Scientist: The target is a bacterial ABM domain-containing protein: MIGAVTVSRFEIPVGKDREYEEMLRSFGDEVADDKGFVATSVWQDIDSPHKFMRVTAFRDFDSLFSSYDEMVASGFLEAAVEKWGIAPDVMRVEPVARHGVGVEQFRTHDVMSLSIRAMEPGYGDEWIEKMKYNFEEVSVLPGMEGWFIGRSDEVEDEIVGMVSWDTEEACRRTIPDSVHYDIRVFRRYR

The starting minibinder is: MRGMTPEEQIEEIEDPDARAYARELYEKYAEQGISARELIRLSKNDPRFIGNKEVLIFLVRLL

Predicted complex (target, then binder):
């Protein structure tokens, strides 16, 4: 069971991804034996290739916090800043709802859409229900593999939605041309 | 591993402007409850300290 997720966003200069490959792999090596670690996957924004996202699943928040405490204590995070200039935007997410193939299996999917939205205070639950309705409508479409909704551990009304697809075309058909909040499309990175 | 407090870590920052900035950010963290995530975002949007490794190293230790 997955009780906590991190969505970590960072940037790598375009065309430099091979130079940063050690950093991308070393996170997985650093956390793989941590108690309560379940899975991790890396994604590249299709339209903004310098933008990357790592999704990591843990059994619970205690495991997540312990894993990050160990990375701080070992000097891993400061070495990432020193060696690669990476200080990621790390969002800690509580799972709220899910369907189909879970976040722990995201690395087997080719495409994912991401939305992160900070709602007016008190409106997070309403947004969650709207996302559930919308995600249920797309769940019957060809190429849809699963969806996930979560809430920020630090900002109650900041809501994350992720939907995984087998192709970019399948994903983009569900995204209106004129959304008034950002929905980004990622491809699984290696 | 040696356990430096955040205040002691700030004292180790060599650039006096970066040190003062880290102290300002830590006051937001400790007194106002502003998360390390938000402080990293703030530092990336401050033109005086964009890319400052001493500030970023201090902040990632608060994650």
């Amino acid at each position: 069971m997955i009780g906590a997720v991190t969505v970590s966003r960072f940037e790598i200069p375009v065309g430099k991804d091979r130079e940063y490959e050690e950093m991308l792999r070393s996170f997985g090596d650093e956390v793989a034996d941590d108690k309560g670690f379940v899975a991790t996957s890396v994604w590249q924004d299709i339209d903004s290739p310098h933008k990357f996202m790592r999704v990591t699943a843990f059994r619970d928040f205690d495991s997540l916090f312990s894993s990050y405490d160990e990375m701080v204590a070992s000097g891993f995070l400061e070495a990432a800043v020193e060696k690669w200039g990476i200080a990621p935007d790390v969002m800690r997410v509580e799972p709220v709802a899910r369907h189909g193939v879970g976040v722990e299996q995201f690395r087997t999917h080719d495409v994912m859409s991401l939305s992160i939205r900070a709602m007016e205070p008190g409106y997070g639950d309403e947004w969650i229900e709207k996302m559930k309705y919308n995600f249920e409508e797309v769940s019957v479409l060809p190429g849809m593999e699963g969806w996930f909704i979560g809430r920020s551990d630090e900002v109650e009304d900041e809501i994350v939605g992720m939907v995984s697809w087998d192709t970019e075309e399948a994903c983009r058909r569900t995204i209106p041309d004129s959304v008034h909040y950002d929905i980004r499309v990622f491809r699984r990175y290696r | 591993m040696r356990g430096m407090t955040p205040e002691e870590q700030i004292e180790e920052i060599e650039d006096p402007d970066a040190r003062a900035y880290a102290r300002e950010l830590y006051e937001k963290y400790a007194e106002q409850g502003i998360s390390a995530r938000e402080l990293i975002r703030l530092s990336k949007n401050d033109p005086r300290f964009i890319g400052n490794k001493e500030v970023l190293i201090f902040l990632v230790r608060l994650l």

Colleague: All structures and binding effects here are computed, not measured.

Scientist: In the first trial, how do the binder mutations M1Y and R37I affect complex formation?

Colleague: It is predicted to be strongly disfavoured. Binder Met1 touches target Ala73, while Arg37, on helix 3, forms salt bridges with target Asp89 and Glu158. Isoleucine cannot make those bridges, but the variant has no reliable placement and neither mutation is isolated.

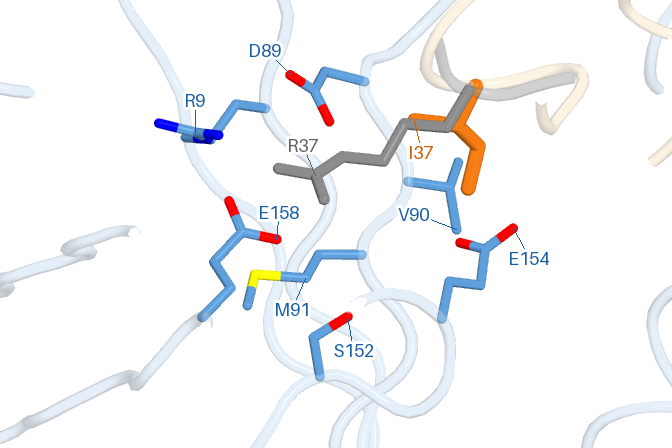
R37I overlaid on the earlier pose near target Asp89 and Glu158, with the old side chain gray, the new one orange and target residues blue. Throughout, dashed lines are the polar contacts of just the one model drawn; the text counts only contacts that most of the models share.

Scientist: If the starting design acquires K53L, which way does binding move?

Colleague: Sharply downward, most likely. Lys53, on binder helix 4, rests against target Val81 and Glu82 and hydrogen-bonds to the latter's backbone. Leucine's side chain cannot donate that bond, which may explain why no dependable pose emerges.

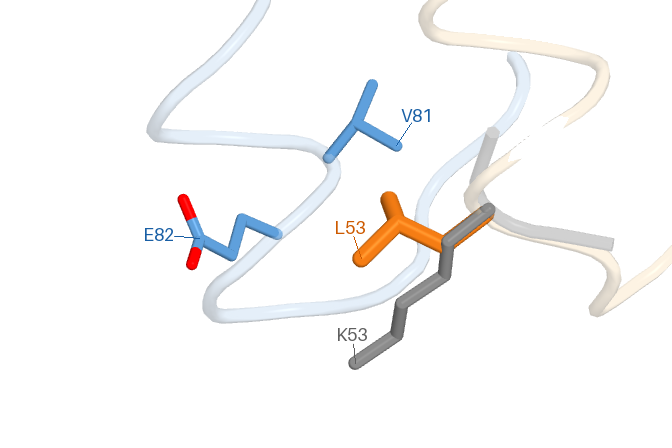
K53L beside target Val81 and Glu82.

Scientist: Does R37Q improve binding?

Colleague: No, predicted binding declines, and the pose is uncertain. Glutamine is polar but neutral, so it probably cannot replace arginine's attraction to the target's carboxylates.

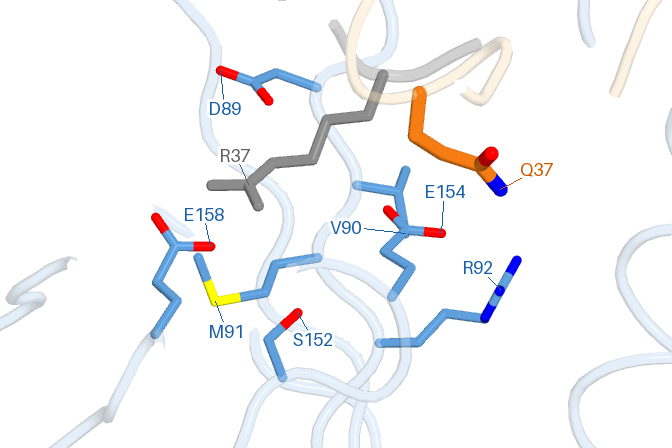
R37Q near target Asp89, Val90, Met91 and Glu158.

Scientist: What consequence does R61W have?

Colleague: Binding is expected to become much weaker. Arg61, on binder helix 4, touches target Val72 and pairs with target Glu78. Tryptophan removes the charge and adds a rigid ring; either could matter, as the variant cannot be placed with confidence.

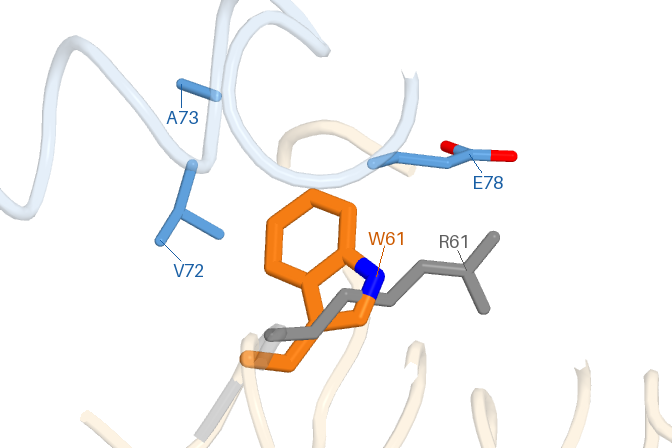
R61W near target Val72, Ala73 and Glu78.

Scientist: Do G51H and I57L together reduce the binder's hold?

Colleague: Yes, the predicted hold is reduced. The binder's loop residue Gly51 makes no lasting contact, while Ile57, on helix 4, lies against target Glu78 and Val81. Replacing glycine might strain the loop, but the pose is unreliable and the two effects are entangled.

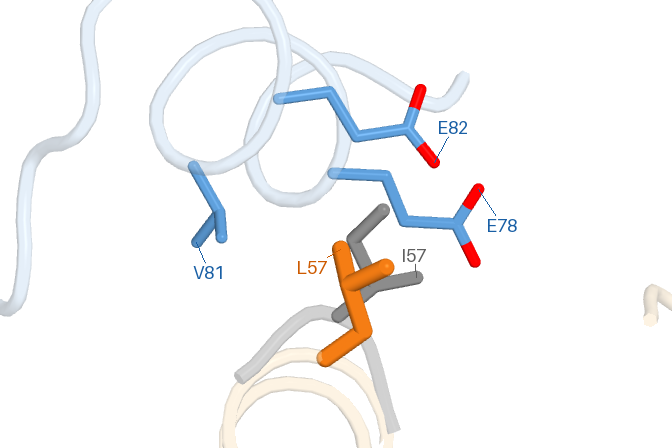
I57L beside target Glu78, Val81 and Glu82.

Scientist: With E38R and K44N, would the binder hold on more firmly?

Colleague: Yes, far more firmly in the prediction, and this becomes the current lead. Both sit on binder helix 3. Glu38 has no steady partner, whereas Arg38 reaches target Glu154 and Val155. Asn44 keeps lysine's hydrogen bond to the backbone of target Ala87, though not its packing. Binder Arg37 also trades target Asp89 for Glu154, moving from near target Arg9 to Arg92. Swapping negative for positive beside an acidic patch plausibly helps, but the gain belongs to the pair.

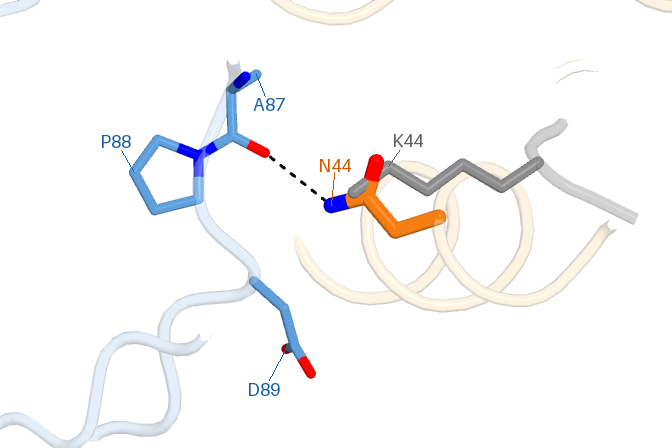
K44N near target Ala87, Pro88 and Asp89.

Scientist: What does I57L alone do to complex formation in the current lead?

Colleague: It is predicted to favour it, so Leu57 is carried forward. Both side chains touch target Glu78, Val81 and Glu82 here, so the contacts don't explain the gain. Leucine generally suits helices better, which may contribute. The earlier trial with this mutation had a different background and included G51H.

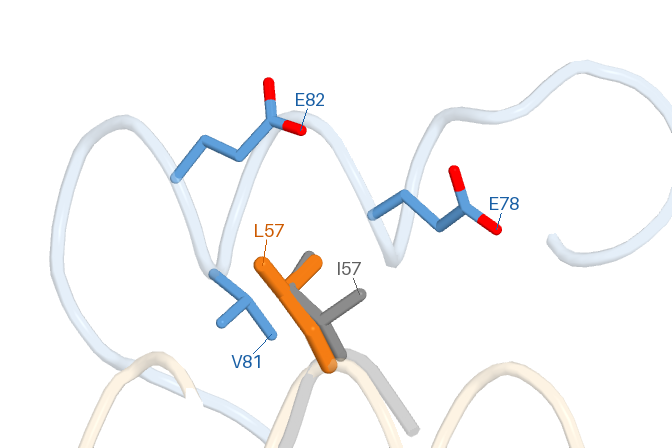
I57L against target Glu78, Val81 and Glu82.

Scientist: If the current lead acquires V60I and R61D, where does binding go?

Colleague: Steeply downward, most likely, with no trustworthy pose. On binder helix 4, Val60 nestles against target Leu77 and Glu78, and Arg61 forms a salt bridge with that glutamate. Aspartate would repel it and isoleucine might crowd the site, though their shares are unknown.

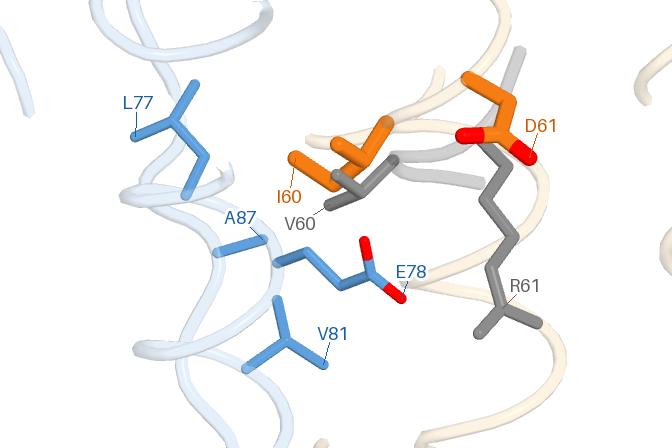
V60I and R61D near target Leu77, Glu78 and Val81.

Scientist: Is the L56V version an improvement?

Colleague: No, computed binding falls steeply. Leu56, on binder helix 4, makes hydrophobic contact with target Val81 and Ala87. The variant's placement is unresolved, but shorter, beta-branched valine may fit that patch poorly.

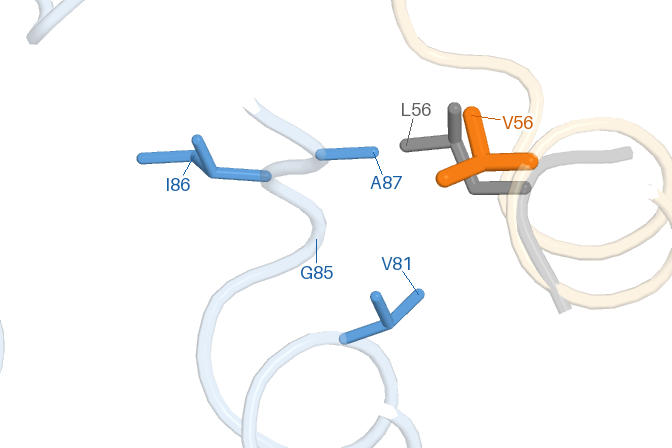
L56V near target Val81, Gly85, Ile86 and Ala87.

Scientist: What effect does I50K have?

Colleague: Binding is predicted to strengthen, and this joins E38R, K44N and I57L in the current lead. Ile50, in a binder loop, merely leans on Glu11 in a target strand. Lysine keeps that contact and adds a salt bridge, the likely source of the gain.

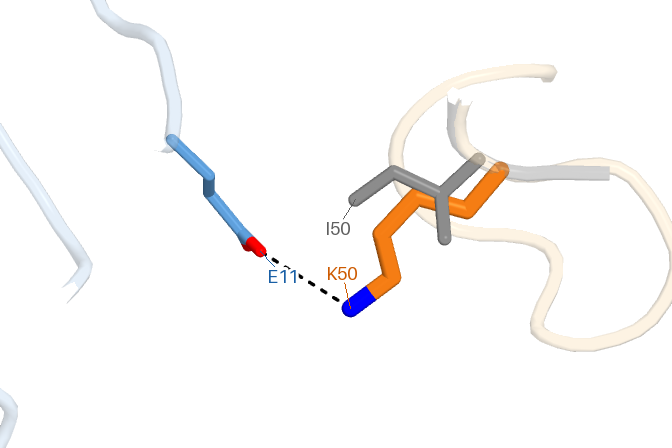
I50K beside target Glu11.

Scientist: Does R37H loosen the hold?

Colleague: Yes, the modelled hold is reduced. In the current lead, Arg37 lies against target Tyr68 and pairs with Glu154, despite the target's positive Arg92 nearby. Histidine touches target Tyr68 and Val90 but loses the salt bridge, and the extra packing apparently doesn't compensate.

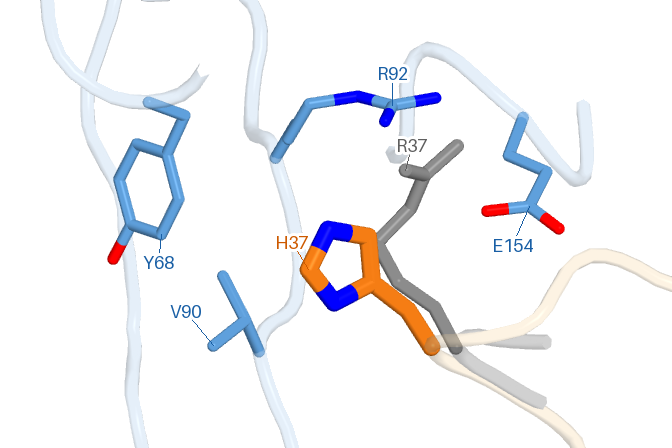
R37H among target Tyr68, Val90, Arg92 and Glu154.

Scientist: Would R37Y make it hold more firmly?

Colleague: No, much less firmly, by prediction. Tyrosine touches only target Val90, giving up both Tyr68 and the bridge to Glu154. Every replacement tried here lacks arginine's dependable positive charge, which suggests that charge matters.

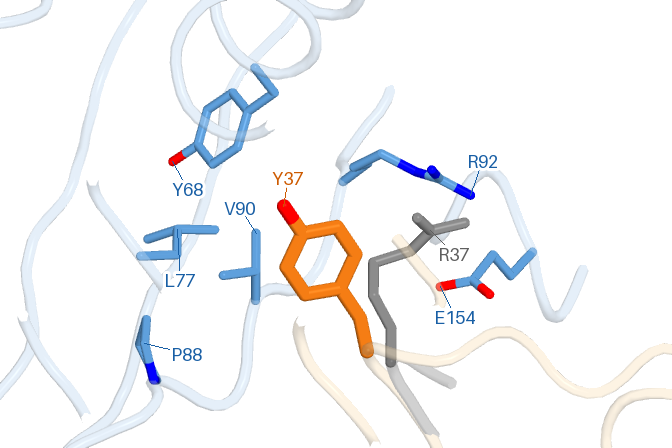
R37Y near target Tyr68, Val90, Arg92 and Glu154.

Scientist: How do R2L and L56E affect complex formation?

Colleague: It is predicted to be heavily disfavoured, and no clear pose emerges. Arg2, in the binder's opening loop, has no regular target contact. Glu56 would put a charge against the nonpolar target Val81 and Ala87, making it the likelier cause, though this trial can't separate them.

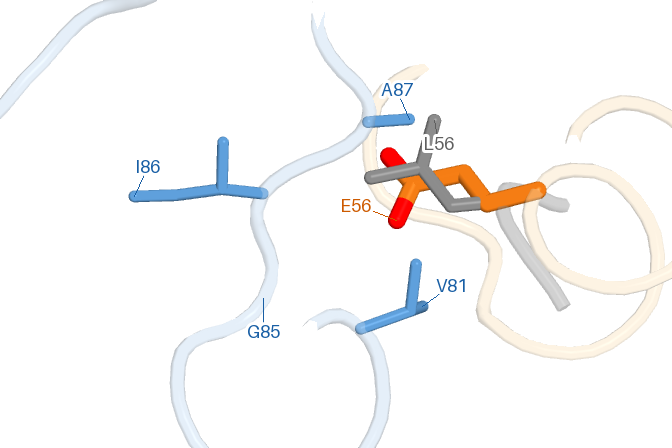
L56E near target Val81, Gly85, Ile86 and Ala87.

Scientist: Which way does binding move with R38N?

Colleague: Downward, most likely. In the current lead, Arg38 rests on target Val155 and forms a salt bridge with Glu158. Short, neutral asparagine only grazes target Glu154 and Val155. Binder Leu63 gains contact with target Tyr68, but that seems not to offset the lost bridge.

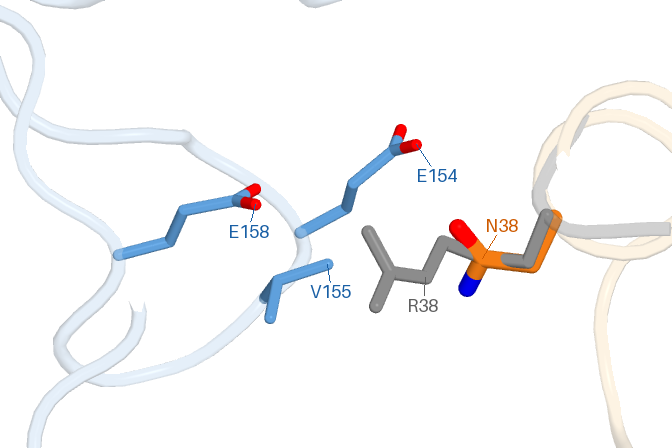
R38N near target Glu154, Val155 and Glu158.

Scientist: Does the version with L56Q and L57I bind better?

Colleague: No, predicted binding is far weaker. Both positions keep their target neighbours, while binder Val60 loses target Glu78 and binder Arg37 gains packing on target Arg92. Polar glutamine probably suits target Val81 and Ala87 poorly, and L57I undoes an earlier gain, so both may contribute.

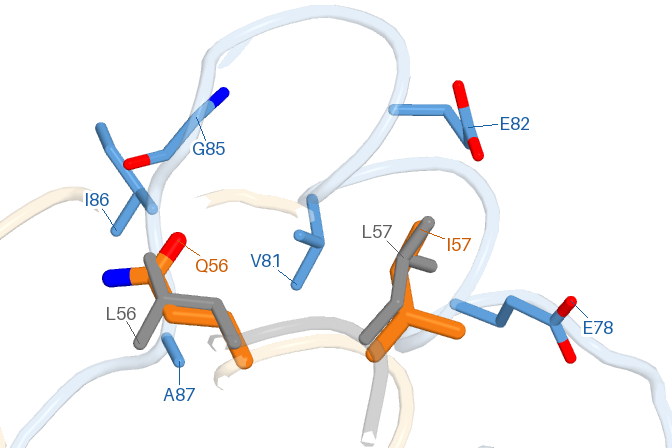
L56Q and L57I near target Glu78, Val81, Glu82 and Ala87.

Scientist: What follows from R38D?

Colleague: Binding is expected to weaken greatly. Aspartate loses arginine's contacts with target Val155 and Glu158 and finds no stable replacement. Binder Ser35 also loses its hydrogen bond to target Glu154, and binder Lys53 its packing on target Val81. The drop exceeds asparagine's, consistent with repulsion from the acidic patch.

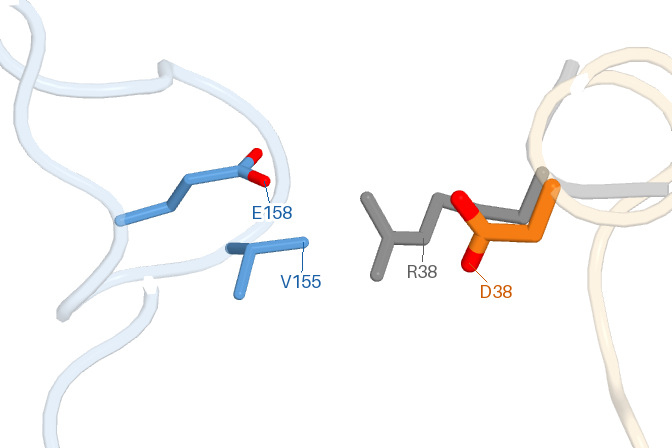
R38D near target Val155 and Glu158.

Scientist: Does L56I reduce the hold?

Colleague: Yes, the predicted hold is greatly reduced. Isoleucine still touches target Val81 and Ala87, but binder Arg38 loses its bridge to target Glu158 and binder Lys53 slips off target Val81, while binder Arg37 packs against target Arg92. Branching nearer the backbone may shift how the binder sits. As with valine, being hydrophobic seems insufficient.

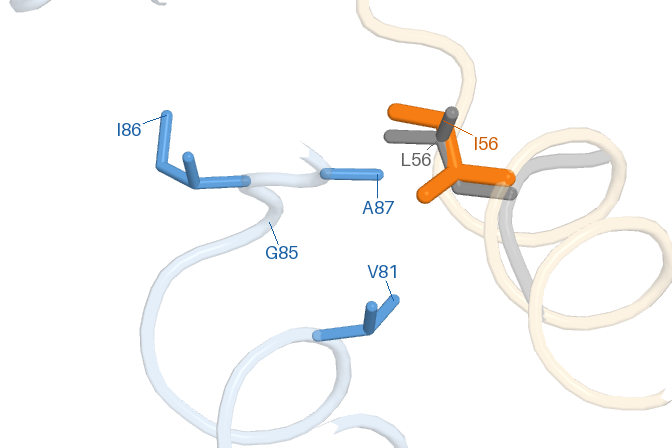
L56I beside target Val81, Gly85, Ile86 and Ala87.

Scientist: Which design is best overall?

Colleague: The one carrying E38R, K44N, I50K and I57L, with a confidently modelled interface and far better predicted binding than the start: MRGMTPEEQIEEIEDPDARAYARELYEKYAEQGISARRLIRLSNNDPRFKGNKEVLLFLVRLL

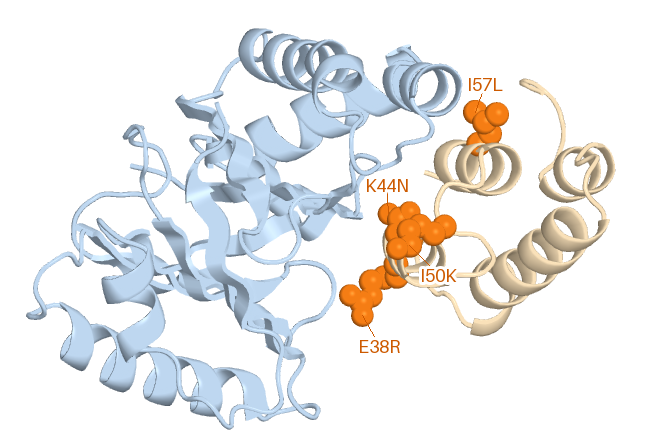
The whole final complex, with the target pale blue, the binder pale orange and side chains that differ from the start as orange spheres.

Scientist: So what does this target want from a binder?

Colleague: The predictions favour long, positive side chains facing its acidic residues. Binder Arg37 pairs with target Glu154, Arg38 with target Glu158, Lys50 with target Glu11, and Arg61 with target Glu78. Binder Arg41, never varied, bridges target Asp89 and Glu158.

They also favour closely fitted hydrophobic side chains on binder helix 4: Leu56 against target Val81 and Ala87, Leu57 against target Val81 and the neighbouring glutamates, and Val60 against target Leu77. Binder Asn44 and Lys53 supply hydrogen bonds to the target backbone at Ala87 and Glu82, although Asn44 is never tested alone.

The predictions argue against neutral replacements for binder Arg37, Arg38, Lys53 or Arg61, and against acidic side chains facing the target's glutamates. At binder position 56 they favour leucine specifically: even valine and isoleucine are costly, and polar or charged replacements appear only in much poorer designs.